Designing a nanobody against a MazG-like pyrophosphohydrolase

A tryptophan stands out in the site studied here, lying among other aromatic rings beside a strongly acidic stretch of helix. The target is an NTP pyrophosphohydrolase MazG-like domain-containing protein, and the binder is a nanobody. All structures and binding outcomes here are computed, not measured.

Target sequence: MNEFQKRIRQFAEDREWGQFHNPKDLLLGIIEEVGEMRNIVKWEQDPERLRKALLDNKEELEDNIGDLYWFLALLANSGEVNIDHAIEKVIRKNEHRFPAKETKSVHTNVKLGGKDRQYEDH

Starting nanobody: QVQLVESVGGLVQPGDSLRLSCAASGPNFSAYHFAWFRQVPGKEREFVSHISRFGSTYYADSVEGRFTISRDSAKRTVYLQMNTLAPEDTAAYYCAATRSKFGVIIRPSDADSWGQGTLVTVSS

Folding the sequences together gives this model.
């Protein structure tokens, strides 16, 4: 468990709530929290205001992200998943699948094979 | 804010059944978690049963298998079906509610709203 997961587990244990946070209810809570976050933009019709909607509603967004993280922490603790490990795994997978640039711009190879591109060696 | 009104309780014999209802008035019935507590004079309120806003149910060990909590969104009502009643079930029964997103009602301090209570007496 990461540090927030430990604090949230302790909060539930101190109140004897742990057995009452069943996975179905936690998943439904996550769905509702996402629905609340959607409300920040749901009724916005002005393209400019929509573009800035999250910035203009920082306090509501902060509350929603915190609440969503709390539900995720309860679910992850129930499944014995470390959230930091889970996201690290996804980051590494994506870095491998979608590598950044092959070559620095300073070392851009301008020979005719510019469209032939250097390959990353193994 | 929800207002809670319990049905009339009663005097029954050991082994009898009784159903309590709790009418919840106010908006957003589906947003509430509910619970039943009971209290014997001179003692603190004791947890009996909890039903989450999503319908998950929980019971105190002393009533599990005999009592059933349920909720009906169309009637905006919470029920406690009490079967196989015994003298030790004699108490004032209270309906309780909260709108907390993470809420569980197993302690009196977990609830935001309370009914007035209704007396159930099981003859000894």
């Amino acid at each position: 468990m990461n540090e927030f997961q430990k604090r949230i587990r302790q909060f539930a244990e101190d109140r004897e709530w742990g057995q009452f946070h069943n996975p179905k209810d936690l998943l439904l809570g996550i769905i509702e929290e996402v629905g609340e976050m959607r409300n920040i933009v749901k009724w916005e019709q002005d393209p400019e205001r929509l573009r800035k909607a999250l910035l203009d509603n920082k306090e509501e967004l902060e509350d929603n992200i915190g609440d969503l993280y709390w539900f995720l922490a309860l679910l992850a603790n129930s499944g014995e998943v470390n959230i930091d490990h889970a996201i690290e795994k996804v980051i590494r997978k994506n870095e491998h699948r979608f590598p950044a640039k092959e070559t620095k711009s300073v070392h851009t190879n301008v020979k005719l094979g510019g469209k032939d591109r250097q390959y990353e060696d193994h | 804010q929800v207002q809670l009104v319990e049905s009339v309780g009663g005097l029954v014999q050991p082994g009898d059944s009784l159903r309590l209802s709790c009418a919840a008035s106010g908006p957003n019935f589906s947003a509430y978690h509910f619970a039943w507590f009971r209290q014997v004079p001179g003692k603190e309120r004791e947890f009996v049963s909890h039903i989450s806003r999503f319908g998950s149910t929980y019971y105190a060990d002393s009533v599990e298998g005999r009592f059933t909590i349920s909720r009906d969104s169309a009637k905006r009502t919470v029920y406690l079906q009490m079967n196989t009643l015994a003298p030790e079930d004699t108490a004032a029964y209270y309906c309780a509610a909260t709108r907390s997103k993470f809420g569980v009602i197993i302690r009196p301090s977990d609830a935001d709203s309370w009914g007035q209570g209704t007396l159930v007496t099981v003859s000894s």

Numbering runs sequentially along each chain, without an antibody numbering scheme, and residues are the binder's unless marked as the target's. Each design is built on, and compared with, the best so far, called the template. Edits come in pairs, so their separate effects are often uncertain.

1. Do Tyr58→His and Asp110→Leu make the nanobody a weaker binder? Prediction: yes, much weaker. In the template, Tyr58 in CDR2 rests against target Phe20 and hydrogen-bonds to its backbone and to target Asn22, while Asp110 in CDR3 touches target Trp17. The variant cannot be placed reliably, so its contacts are unknown. Histidine may be too short to do tyrosine's job.

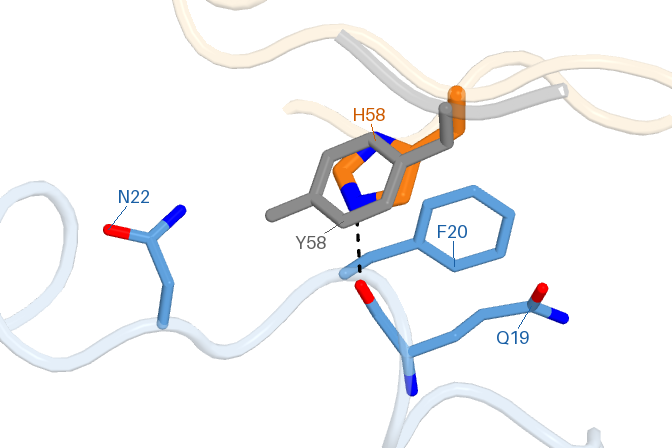
Tyr58→His near target Gln19, Phe20 and Asn22, with the old side chain gray, the new one orange and target residues blue. The close-ups each come from a single predicted structure, whose polar contacts are dashed; the text goes by what most predictions agree on, which may be fewer bonds.

2. Weaker or stronger: the binder with Tyr58→Gln and Val104→Ile? Prediction: far weaker. Again no trustworthy binding position emerges. Glutamine can hydrogen-bond but has no ring to lay against target Phe20. Isoleucine might also crowd the spot where Val104, in CDR3, meets target Trp17 and Phe20.

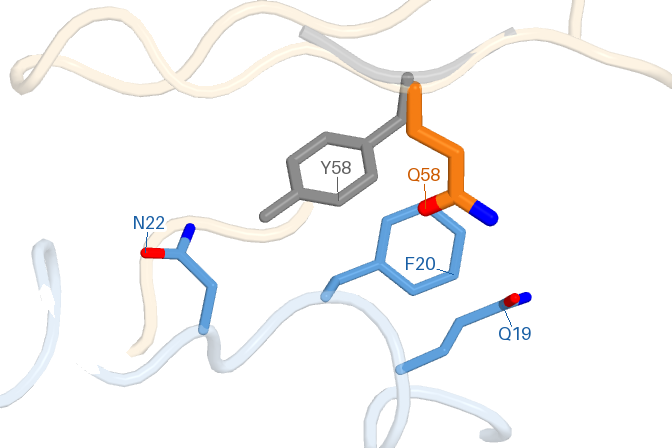
Tyr58→Gln, overlaid on the template's pose, near target Gln19, Phe20 and Asn22.

3. Do Ser52→Asn and Ile106→Asn impair binding? Prediction: no, they improve it. Asn52 in CDR2 keeps serine's hydrogen bond to target Asp25. In CDR3, Ile106 lies against target Glu16, Trp17 and Phe20. Asn106 still touches that phenylalanine and adds hydrogen bonds to target Trp17 and the backbone of target Arg15 and Glu16, which may explain the gain. Elsewhere, His50 reaches target Phe20, and Phe102 loses its backbone hydrogen bond to target His21. This design becomes the template.

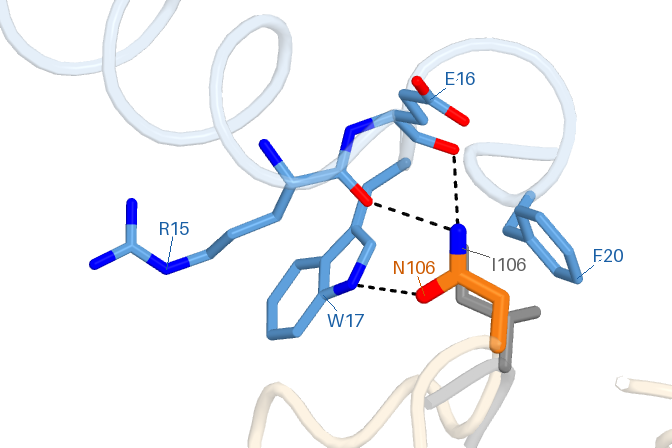
Ile106→Asn near target Arg15, Glu16, Trp17 and Phe20.

4. What are His33→Asn and Arg99→Asn likely to do to binding? Prediction: likely enhance it. Neither position 33 in CDR1 nor position 99 in CDR3 touches the target consistently, before or after, so contacts do not explain the gain. Both edits join the template.

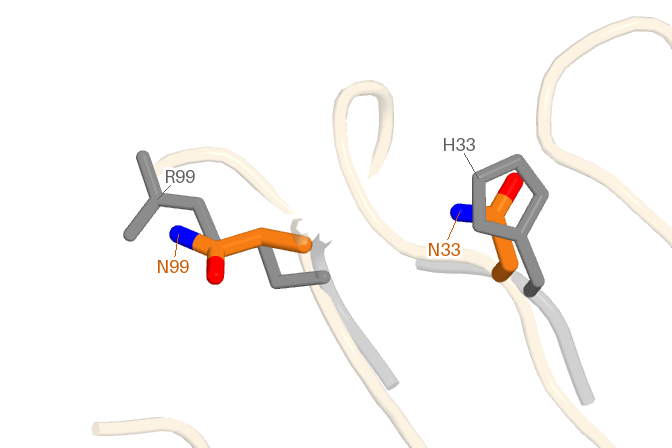
His33→Asn and Arg99→Asn, with no target residue close enough to draw.

5. Is the variant with Arg53→Pro and Phe102→Asn a downgrade? Prediction: yes, a large one. Proline in CDR2 gives up arginine's salt bridge to target Glu32. In CDR3, Phe102 sits against target Asp67, Trp70 and Phe71; asparagine hydrogen-bonds to the aspartate and touches the tryptophan, but leaves the phenylalanine. Losing a positive charge beside this acidic helix is plausibly costly.

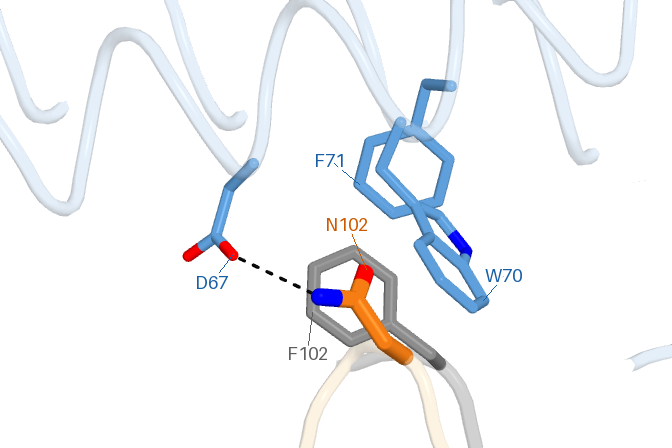
Phe102→Asn near target Asp67, Trp70 and Phe71.

6. Do Tyr58→Glu and Arg107→Leu make this a weaker binder? Prediction: yes, weaker. Glutamate touches target Gln19 and Phe20 but makes none of tyrosine's hydrogen bonds. Leu107 in CDR3 removes a like charge near target Arg15, along with the contact there, and Asn106 loses its bond to target Trp17. Any relief from repulsion seems too small to cover these losses.

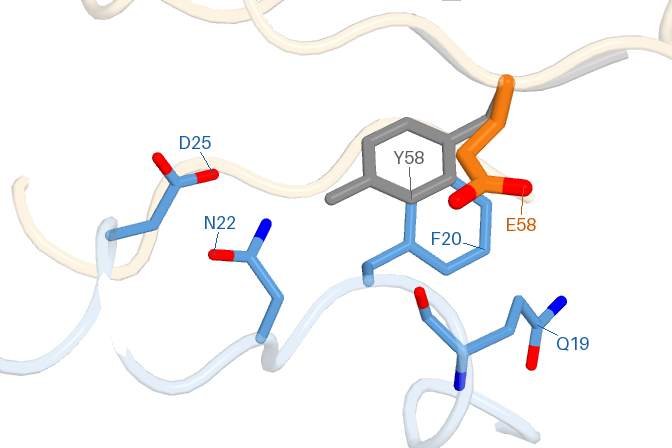
Tyr58→Glu near target Gln19, Phe20, Asn22 and Asp25.

7. Weaker or stronger: the binder with Phe102→Asp and Asn106→Tyr? Prediction: stronger. Asp102 leaves target Asp67 and Phe71 to nestle among target Trp17, His21 and Trp70, hydrogen-bonding to the last two. Their ring NH groups are natural partners for a carboxylate. Tyr106 trades asparagine's hydrogen bonds for contact with target Glu16 and Phe20. Asp110 now touches and hydrogen-bonds to target Trp17, while Lys101 stays against target Asp67 without its former salt bridge there. This design becomes the template.

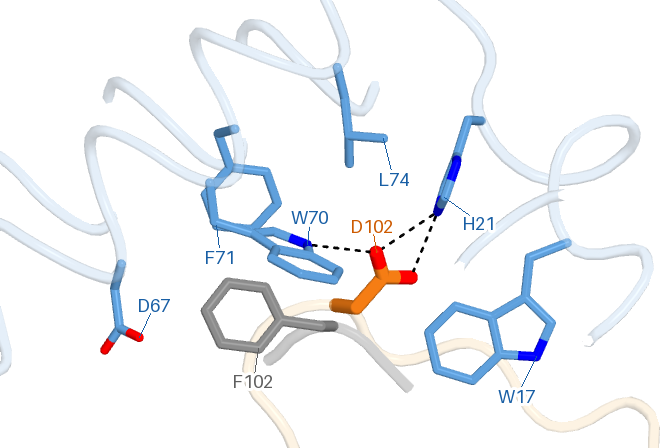
Phe102→Asp near target Trp17, His21, Asp67, Trp70 and Phe71.

8. Do Thr98→Asp and Asp102→Phe impair binding? Prediction: yes, binding is impaired. Position 98 in CDR3 has no lasting target contact either way. Phe102 returns to target Asp67, Trp70 and Phe71, and Lys101 regains its salt bridge, but aspartate's hydrogen bonds are gone. Arg53 also fits less closely against target Glu32, and Phe54 loses touch with target Gly29.

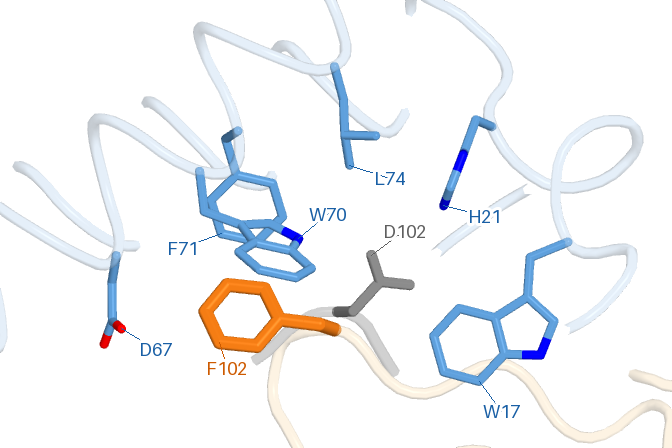
Asp102→Phe near target Trp17, His21, Asp67, Trp70 and Phe71.

9. What are Asn33→His and Asp102→Phe likely to do to binding? Prediction: likely diminish it. Restored His33 still stays clear of the target, and Phe102 makes the same exchange as in design 8. A similar loss with a different partner edit points toward position 102.

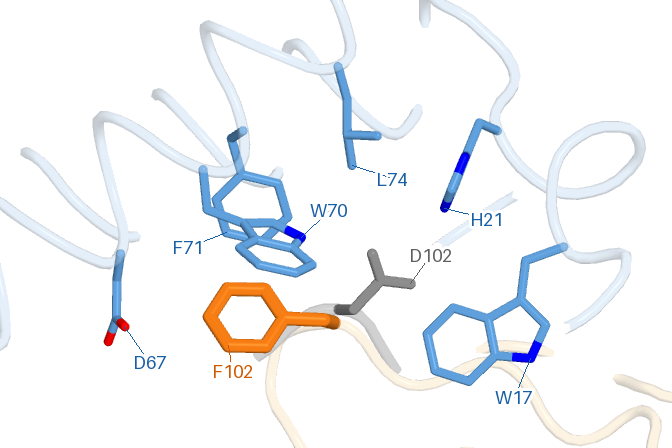
Asp102→Phe beside target His21, Trp70 and Phe71.

10. Is the variant with Phe54→Ile and Asp102→Thr a downgrade? Prediction: yes, a severe one, with no dependable model of the complex. In the template, Phe54 in CDR2 covers target Asp25, Leu28, Gly29 and Glu32. Glycine leaves room on a helix for a flat ring, which branched isoleucine may fill poorly. Threonine also lacks aspartate's charge, so either edit could be responsible.

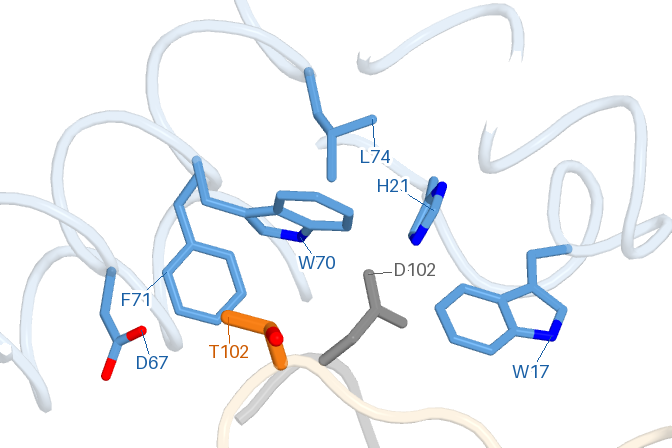
Asp102→Thr near target Trp17, His21 and Trp70.

11. Do Ser56→Thr and Asp102→Ser make this a weaker binder? Prediction: yes, weaker. Thr56 in CDR2 preserves the hydrogen bond to target Asp25. Ser102 touches only target Trp17, losing the bonds to target His21 and Trp70, and Phe54 slips off target Gly29. Being small and polar is apparently not enough at position 102.

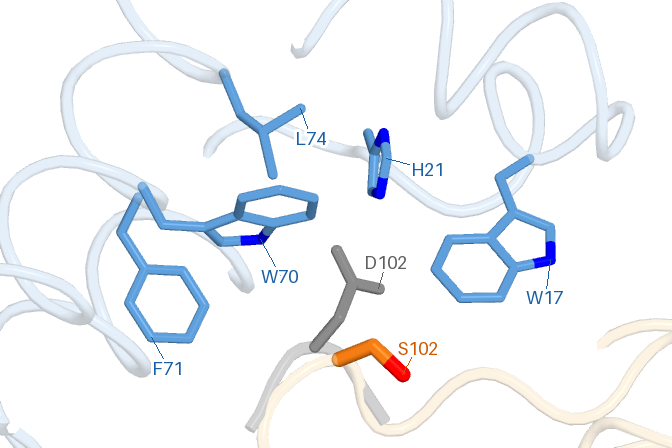
Asp102→Ser near target Trp17, His21 and Trp70.

12. Weaker or stronger: the binder with Asn52→Thr and Asp102→Phe? Prediction: weaker. Threonine retains the hydrogen bond to target Asp25, as serine and asparagine do here. Phe102 again gives up the bonds to target His21 and Trp70, making it the likelier cause.

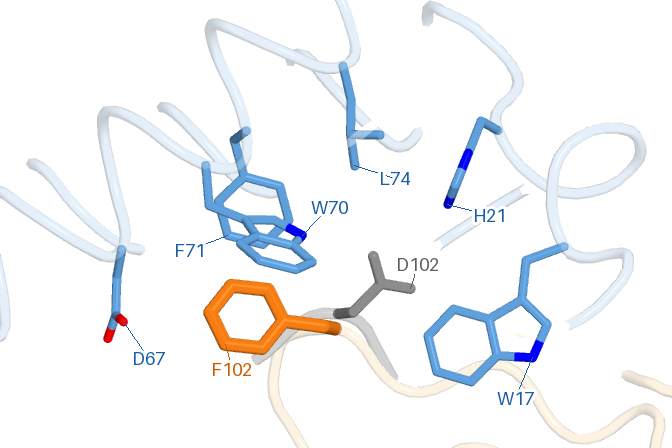
Asp102→Phe among target Trp17, His21, Trp70 and Phe71.

13. Do Asp102→Phe and Tyr106→Leu impair binding? Prediction: yes, severely. Phe102 touches only target Trp70 and Phe71. Leucine meets target Glu16 and Phe20 as tyrosine does, but Asp110 loses its hold on target Trp17. The drop exceeds those of designs 8, 9 and 12, suggesting that Tyr106 contributes something leucine cannot.

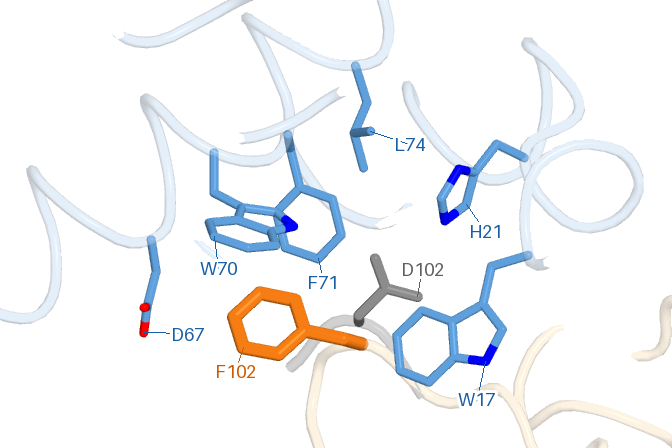
Asp102→Phe near target His21, Trp70, Phe71 and Leu74.

14. What are Phe54→Pro and Tyr106→Ser likely to do to binding? Prediction: likely diminish it greatly. The variant finds no convincing position on the target. Each edit removes an aromatic ring, one from the helix around target Gly29 and one from beside target Phe20, and proline may also distort CDR2.

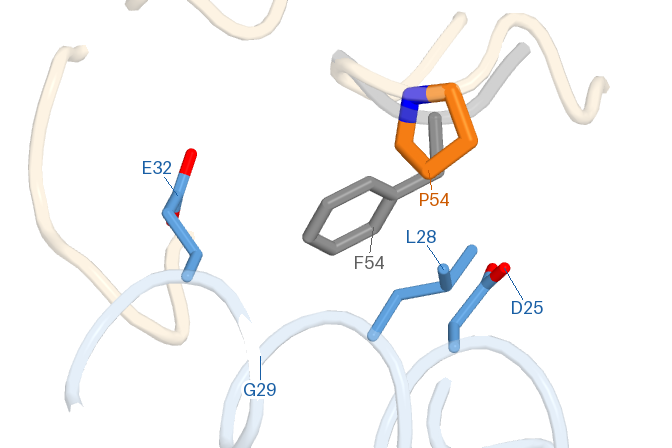
Phe54→Pro, overlaid on the template's pose, near target Asp25, Leu28, Gly29 and Glu32.

15. Is the variant with Asp102→His and Tyr106→Asn a downgrade? Prediction: yes, a downgrade. Histidine sits much as phenylalanine does, against target Trp70 and Phe71, and hydrogen-bonds to target Asp67. Asn106 recovers its bonds from design 3, while Asp110 loses its bond to target Trp17. The new polar contacts seem not to replace what Asp102 and Tyr106 provide.

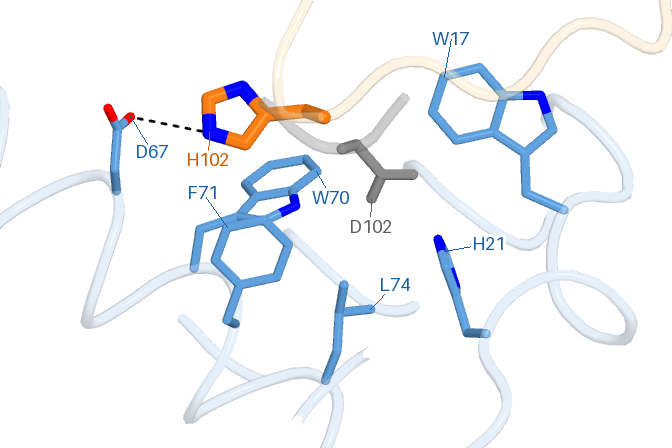
Asp102→His near target His21, Asp67, Trp70 and Phe71.

16. Do Tyr58→Arg and Asp102→Lys make this a weaker binder? Prediction: yes, far weaker, and its placement is too uncertain to read contacts from. Arginine removes the ring beside target Phe20, and lysine puts a hydrogen-bond donor where aspartate acts as an acceptor. An acidic target evidently need not welcome positive charge everywhere.

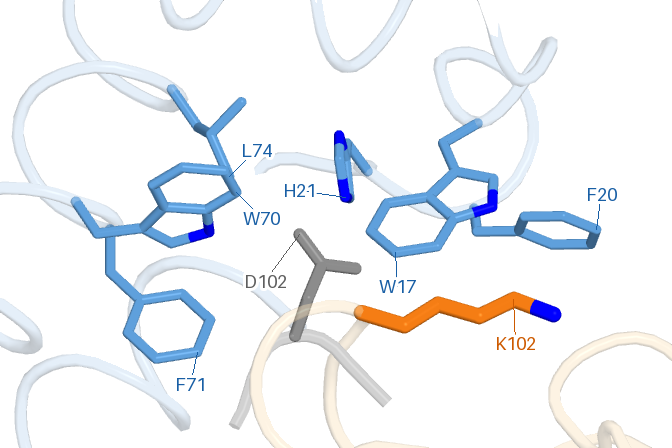
Asp102→Lys near target Trp17, Phe20, His21 and Trp70.

17. Weaker or stronger: the binder with Asp102→Phe and Tyr106→Val? Prediction: much weaker. Phe102 returns to target Asp67, Trp70 and Phe71. Valine touches target Phe20 but not Glu16, and Asp110 loses its hydrogen bond to target Trp17. As with leucine, a smaller nonpolar side chain looks like a poor substitute for Tyr106.

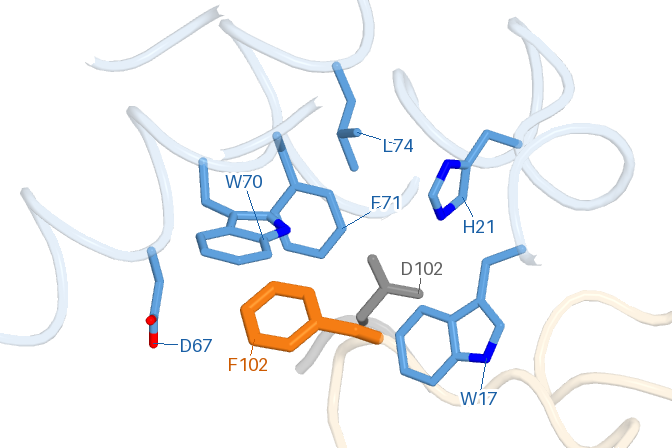
Asp102→Phe near target Trp17, Asp67, Trp70 and Phe71.

Design 7 is the best overall, with a confidently modelled interface and far better predicted binding than the start. It carries His33→Asn, Ser52→Asn, Arg99→Asn, Phe102→Asp and Ile106→Tyr.

Final nanobody: QVQLVESVGGLVQPGDSLRLSCAASGPNFSAYNFAWFRQVPGKEREFVSHINRFGSTYYADSVEGRFTISRDSAKRTVYLQMNTLAPEDTAAYYCAATNSKDGVIYRPSDADSWGQGTLVTVSS

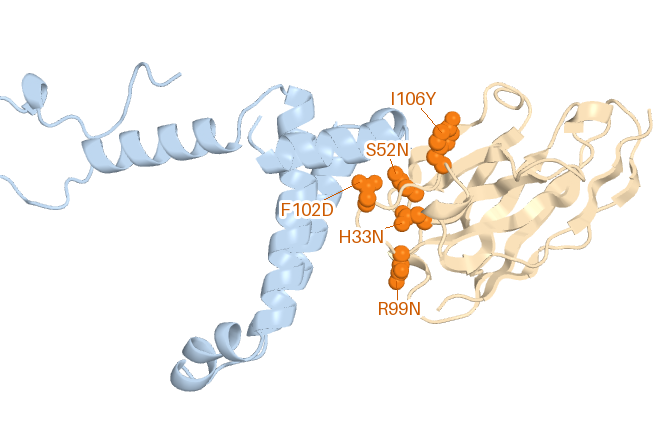
The final complex, with the target pale blue, the binder pale orange and side chains that differ from the start as orange spheres.

What does this target want? The predictions favor aromatic and nonpolar cover for target Phe20, supplied by Tyr58, Tyr106, Val104, His50 and framework Phe47, with Tyr58 adding hydrogen bonds. They favor a flat ring at position 54, and hydrogen-bond donors at 52 and 56 for target Asp25. Positive charge fits where Arg53 meets target Glu32 and Lys101 meets target Glu33 and Glu36. Aspartate is favored at 102, between target His21 and Trp70, and at 110, beside target Trp17.

Although no edit is tested alone, the predictions argue against replacing Tyr58, Phe54 or Asp102, putting proline in CDR2, or shrinking Tyr106 to leucine, valine or serine.